# A helical minibinder against a GyrI-like protein

The starting design is an 89-residue helical minibinder that lays its fourth helix across a GyrI-like domain-containing protein from Bacillaceae.

Target: MEIKVIKEEPKILIGISWSGSFSQSYMIPSLFEDFEKRIEEISNKVKEEAIICPFHDRKTDFTYYVTHEVTHIEHIPNGMISLQLPEQKYVKAAHNGKTEDIDNTYIKIFNWMNQNHLKKDYQSLSIEKYLKKDEAINRAKDYKKFEIYVPIL

Starting binder: GELLREFAEILVEIFDDEDVDYDELIERLQEIADKLPDGDELKSMVERFMEFLENAKENGFDADAFQAFLRSLFYLYPEAAKEYDKLMN

A model of the two together, with the target as the first chain:
Amino acid sequence: MEIKVIKEEPKILIGISWSGSFSQSYMIPSLFEDFEKRIEEISNKVKEEAIICPFHDRKTDFTYYVTHEVTHIEHIPNGMISLQLPEQKYVKAAHNGKTEDIDNTYIKIFNWMNQNHLKKDYQSLSIEKYLKKDEAINRAKDYKKFEIYVPIL
Amino acid sequence: GELLREFAEILVEIFDDEDVDYDELIERLQEIADKLPDGDELKSMVERFMEFLENAKENGFDADAFQAFLRSLFYLYPEAAKEYDKLMN
Repeated sequence: MEIKVIKEEPKILIGISWSGSFSQSYMIPSLFEDFEKRIEEISNKVKEEAIICPFHDRKTDFTYYVTHEVTHIEHIPNGMISLQLPEQKYVKAAHNGKTEDIDNTYIKIFNWMNQNHLKKDYQSLSIEKYLKKDEAINRAKDYKKFEIYVPIL
Repeated sequence: GELLREFAEILVEIFDDEDVDYDELIERLQEIADKLPDGDELKSMVERFMEFLENAKENGFDADAFQAFLRSLFYLYPEAAKEYDKLMN
């Protein structure tokens, strides 16, 4: 697994937000389904077809966004929100394997960060990014392929 | 059942207590795993959690990684979520 530091340019995202307890994580597929039904309502999408999922963990619950990047905002569809991500450094890696092993991918990232003296930026959102080209792979419940961006100071 | 509830109890103990005996928890998880058939999904998650605790023992507990484990567990296994929610009130 390749792990590296990358700097991302600012992004404008439009999509849906959801919050729930960790025990409600089984609802995440329905968030994707809801968003995908409405993705054509979003104007000015960037060329890269990807679903960008920023998230923020708290002790008992988390907020999860399902979005697409846009070049600018003309209109926000009813029931959607916009997010603006700043220029930000991340540790970037990918998960390509069993869903049950996603935590191990995160552990590898955090151990790599510790070895390289990098600290997570708890004031910034983490990101899971799903490329359109991997859509067929990600239809399976038990197998996932996506990119992980952990924000760093 | 009973094994799922026992697994959920361990998850809640870690969640509630900043000082845990990792060796004791791993032993309890091993006992649960030993009662489950090979290839069982719960057995896989229990064994994955044992690996998580082994890493925490060597490298320190990482709350972000625990949260990632919980998201994966409850994504895959909603029945565990029901037992977990009963214990979390």

On binder helix 4, Q67, L70, R71 and F74 gather around target F22, while A68 and F69 meet target D103. Binder helix 3 runs past the acidic target residues E100, D101 and D103 toward I107. Helices 1 and 5 add contacts at the edges.

Every structure and effect described here comes from computer predictions, and none is measured. Each trial is compared with the parent, the best design up to that point.

## Helix 4 and the acidic patch

Trial 1 combines F69->H and R71->Q, and computed binding goes down. H69 keeps the contact with target D103, adds a hydrogen bond to it and reaches I107. Q71 forms a backbone hydrogen bond with target S25, but gives up the arginine's salt bridge to D57 and its packing against F22, F55 and F62. That loss is a plausible cause, although the paired substitutions cannot be separated.

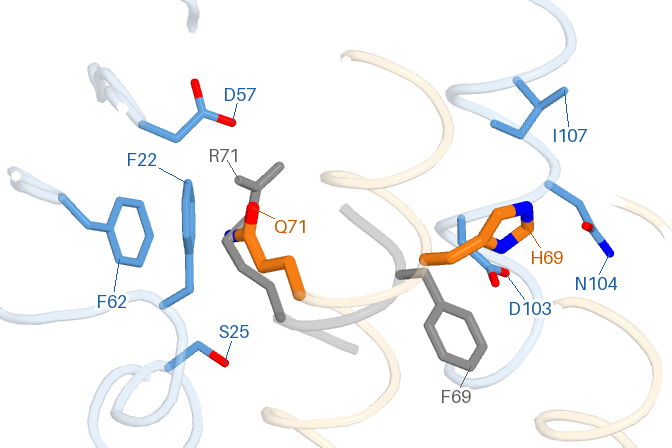
R71->Q and F69->H near target F22, D57, F62 and D103, with old side chains gray, new ones orange and target residues blue. Dashes in these pictures mark polar contacts in a single prediction; the discussion ignores those that don't recur across predictions.

In trial 2, S72->K is predicted to improve binding. The serine only grazes target T99, I102 and D103. The lysine lies against target E100, hydrogen-bonds to its backbone and forms a salt bridge with D103. A long, positive side chain appears to suit this acidic patch, which serine is too short to exploit. K72 joins the parent.

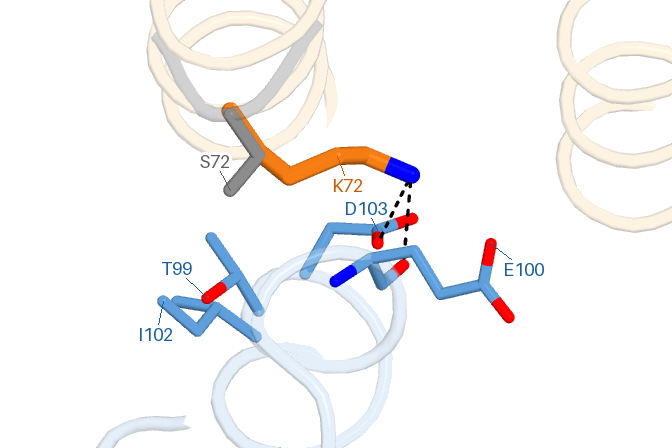
S72->K beside target T99, E100, I102 and D103.

Trial 3 pairs F69->R with F74->L, and computed binding goes down sharply. R69 gains a salt bridge to target D103 and a hydrogen bond to N104. L74 still touches target F22, but loses the contact with S23 and a backbone hydrogen bond with Y26. Elsewhere, binder R48 trades target E100 for D103, and binder F52 leaves target I107. Either substitution could be responsible, and the new salt bridges do not rescue the pair.

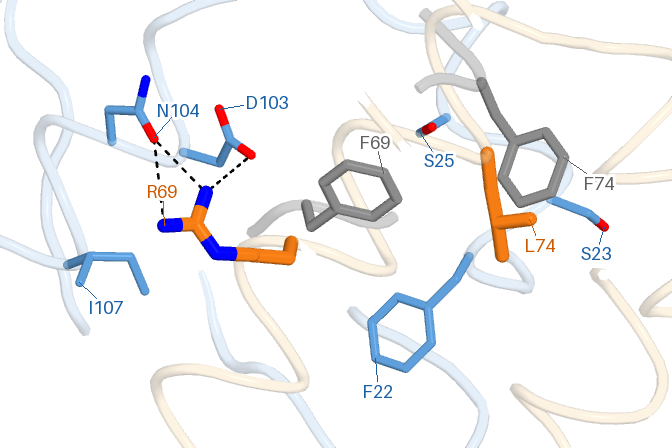
F74->L and F69->R with target F22, S23, D103, N104 and I107.

## The flanking helices

The substitutions of trial 4, F15->E and N55->L, are together predicted to impair binding. F15 rests against target K59, whereas E15 hardly reaches it and forms no salt bridge despite the opposite charge. N55 only brushes target I107 and N111, and L55 has no lasting target contact. Binder R48 also loses its salt bridge to target E100. These small losses may add up, but neither substitution is isolated.

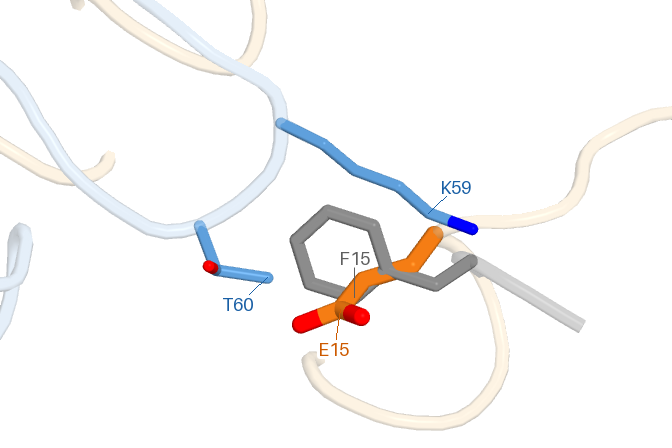
F15->E next to target K59 and T60.

## The center of helix 4 and its surroundings

With R71->H in trial 5, computed binding goes down. The histidine still contacts target F22 and F62 and hydrogen-bonds to S25 and D57, but the target F55 contact and the D57 salt bridge are gone. Like glutamine in trial 1, histidine is shorter than arginine and lacks its dependable charge. The site seems to need both reach among the aromatic rings and a counter-charge for the aspartate.

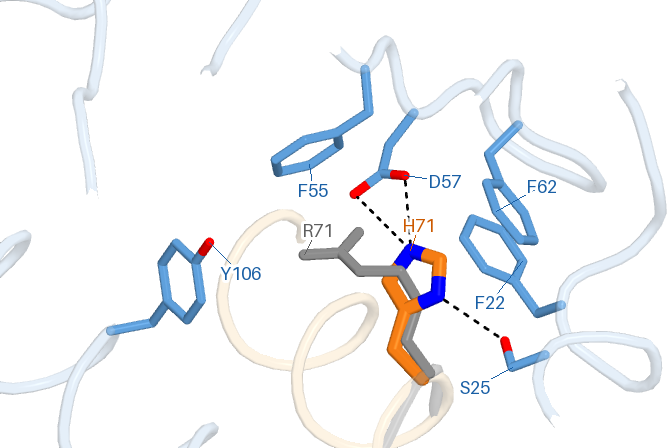
R71->H among target F22, S25, F55, D57 and F62.

F69->P, in trial 6, is predicted to impair binding severely. The proline touches target D103 and Y106, but the binder shifts on the target. Binder R48 moves from target E100 to D103, and binder D64 loses its hydrogen bond to target Y122. Proline cannot donate a backbone hydrogen bond, so it may distort the helix that carries most of the interface.

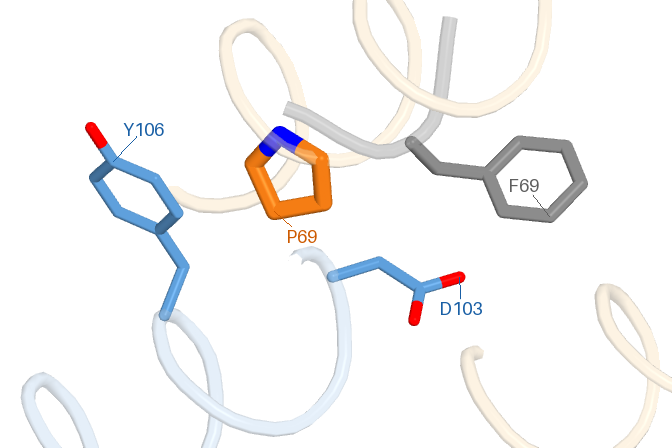
F69->P against target D103 and Y106.

Trial 7 brings R48->K and D62->N, and computed binding goes up. K48 keeps the packing on target E100 and the salt bridge to D101. It gives up the salt bridge to E100, but also avoids the arginine's closeness to the positive target K98. In the binder loop before helix 4, neutral N62 settles against target F110, which the aspartate only skimmed. Less repulsion and less charge beside an aromatic ring could each help, so the credit belongs to the pair. Both substitutions enter the parent.

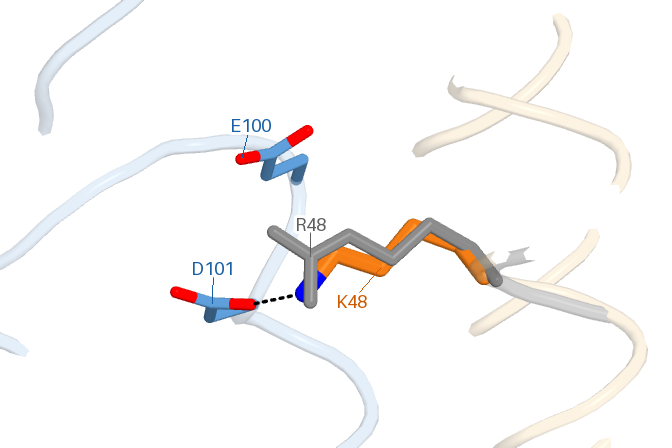
R48->K beside target E100 and D101.

Computed binding goes down steeply in trial 8, with F74->V. The phenylalanine covers target F22 and S23, while the valine leaves both and touches Y26 instead. Binder K48 and D64 also lose polar contacts, though new ones appear across the interface. Together with the leucine of trial 3, this suggests that the site needs a broad ring and that hydrophobicity alone is insufficient.

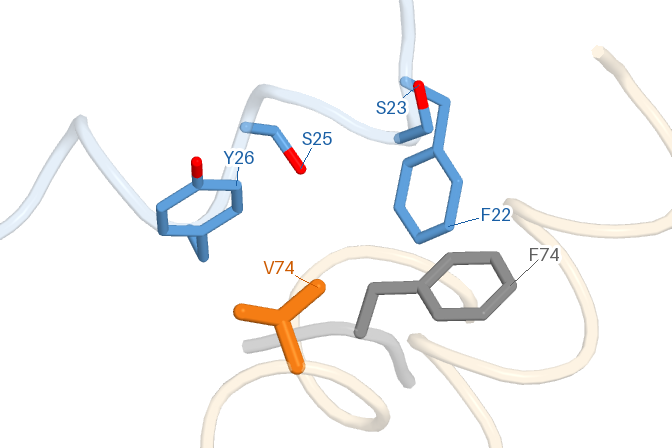
F74->V near target F22, S23 and Y26.

## The rim and the far end of helix 4

Trial 9 makes the substitution N55->Y, and computed binding is essentially unchanged. The tyrosine keeps the asparagine's contact with target I107 and adds a hydrogen bond to N111. Meanwhile binder N62 loses target F110, and binder F15 loses target T60, so gains and losses may cancel. The parent keeps N55.

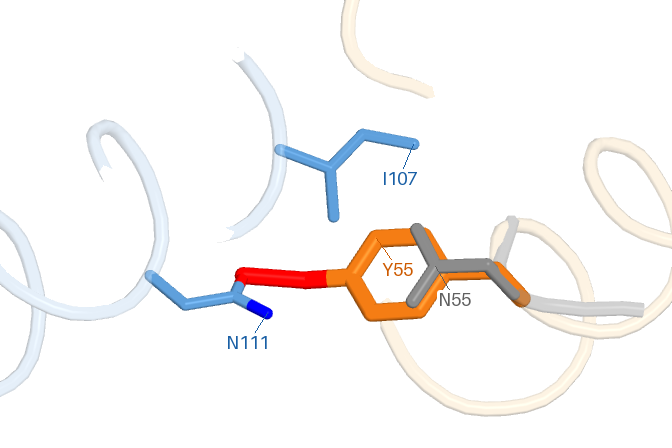
N55->Y alongside target I107 and N111.

In trial 10, Y75->G is predicted to impair binding. The tyrosine sits against target P29, T99, K141 and K144, and hydrogen-bonds to K144. Glycine has no side chain to fill that space and only grazes target S25 and Y26. Neighboring binder L76 also loses its packing on target K141. The ring's packing and polar tip probably both matter, and glycine may loosen the helix as well.

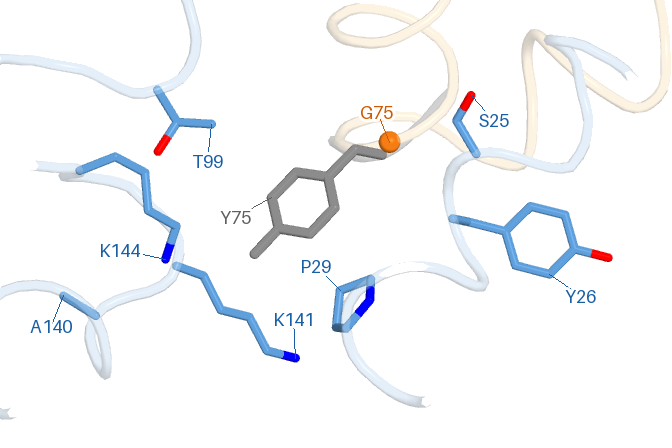
Y75->G with target P29, T99, K141 and K144.

F15->I leaves computed binding about level in trial 11. The isoleucine retains the contact with target K59 and drops the one with T60, so an aromatic ring seems unnecessary at this edge. The parent is unchanged.

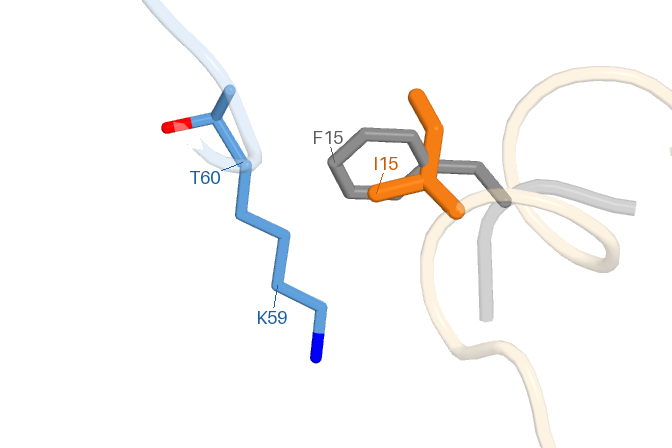
F15->I by target K59 and T60.

Trial 12 combines F15->I with L73->V, and the prediction again shows no real change in binding. I15 touches target K59 as before. Neither leucine nor valine at binder position 73 has a steady target contact, which may explain the tolerance. Neither substitution is kept.

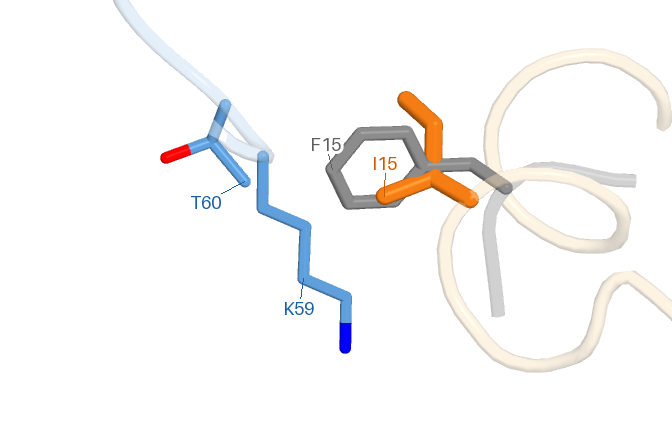
F15->I with target residues K59 and T60.

When trial 13 joins N55->Y to L76->A, computed binding goes down by a wide margin. Y55 lies against target I107 and N111. L76 packs against target T99, E100 and K141 and makes a backbone hydrogen bond to K141, and the alanine keeps none of this. Binder A65 and A68 also lose contacts. Because N55->Y alone is neutral on the same parent, removing the leucine is the likely cause.

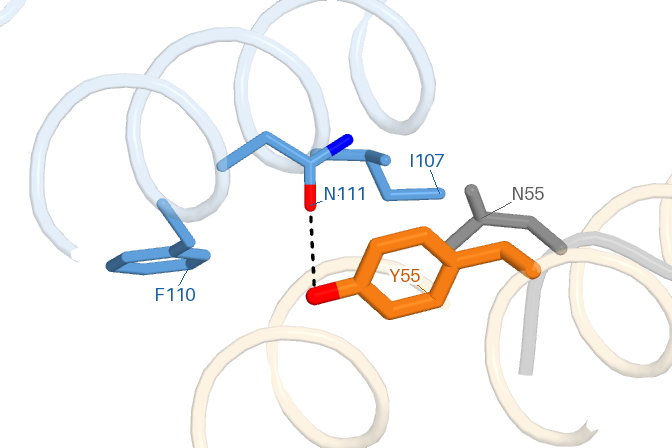
N55->Y near target I107, F110 and N111.

In trial 14, F15->I and K35->D together make little difference to computed binding. I15 again holds only target K59. Binder position 35, on helix 2, stays clear of the target with either charge, so the reversal probably has little bearing on the interface. The parent stands.

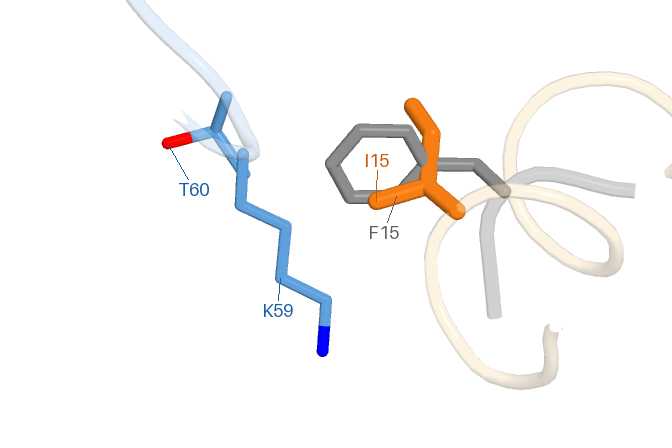
F15->I facing target K59 and T60.

For F52->H in trial 15, computed binding holds roughly steady. The histidine preserves the phenylalanine's packing on target I107 and adds a hydrogen bond to D103, while binder F15 and A65 lose contacts with target T60 and F110, respectively. A polar ring appears acceptable here but offers no advantage, and F52 stays.

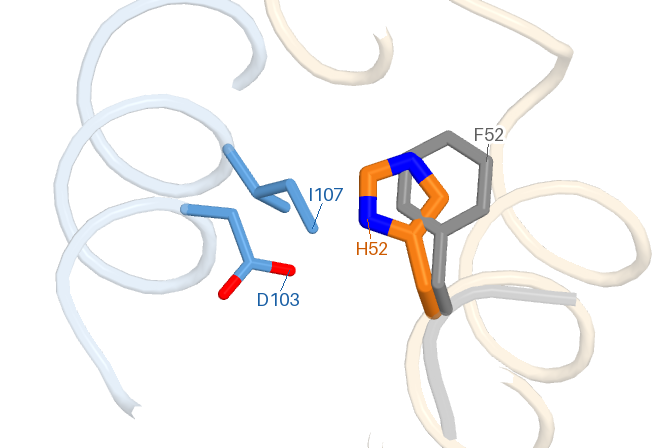
F52->H beside target D103 and I107.

## What this target wants from a binder

The best design carries S72->K, R48->K and D62->N. Its interface is confidently predicted, and its computed binding is far above that of the starting design.

Final binder: GELLREFAEILVEIFDDEDVDYDELIERLQEIADKLPDGDELKSMVEKFMEFLENAKENGFNADAFQAFLRKLFYLYPEAAKEYDKLMN

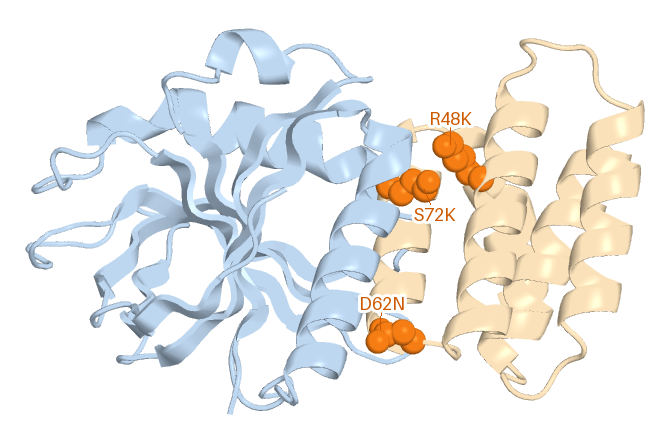
The final complex, with the target pale blue, the binder pale orange and side chains that differ from the start as orange spheres.

The predictions favor an intact helix 4 with large side chains at its key positions. Binder R71 supplies length and positive charge between the target's aromatic cluster and D57. Binder F74 lays a ring over target F22 and S23, Y75 offers a ring and a hydroxyl near target K144, and L76 provides hydrophobic bulk against target T99, E100 and K141.

At the target's acidic patch, they favor lysine at binder position 72. Lysine at 48 and neutral asparagine at 62 are favored as a pair. Phenylalanine remains the choice at 69, although only its proline replacement is tested alone. Binder positions 15, 35, 52, 55 and 73 tolerate some substitutions without a predicted gain.

The predictions argue against proline within helix 4, against shrinking binder residues 74 to 76, and against trading the R71 salt bridge for hydrogen bonds. A new polar contact is not enough on its own, since several trials gain one with no rise in computed binding.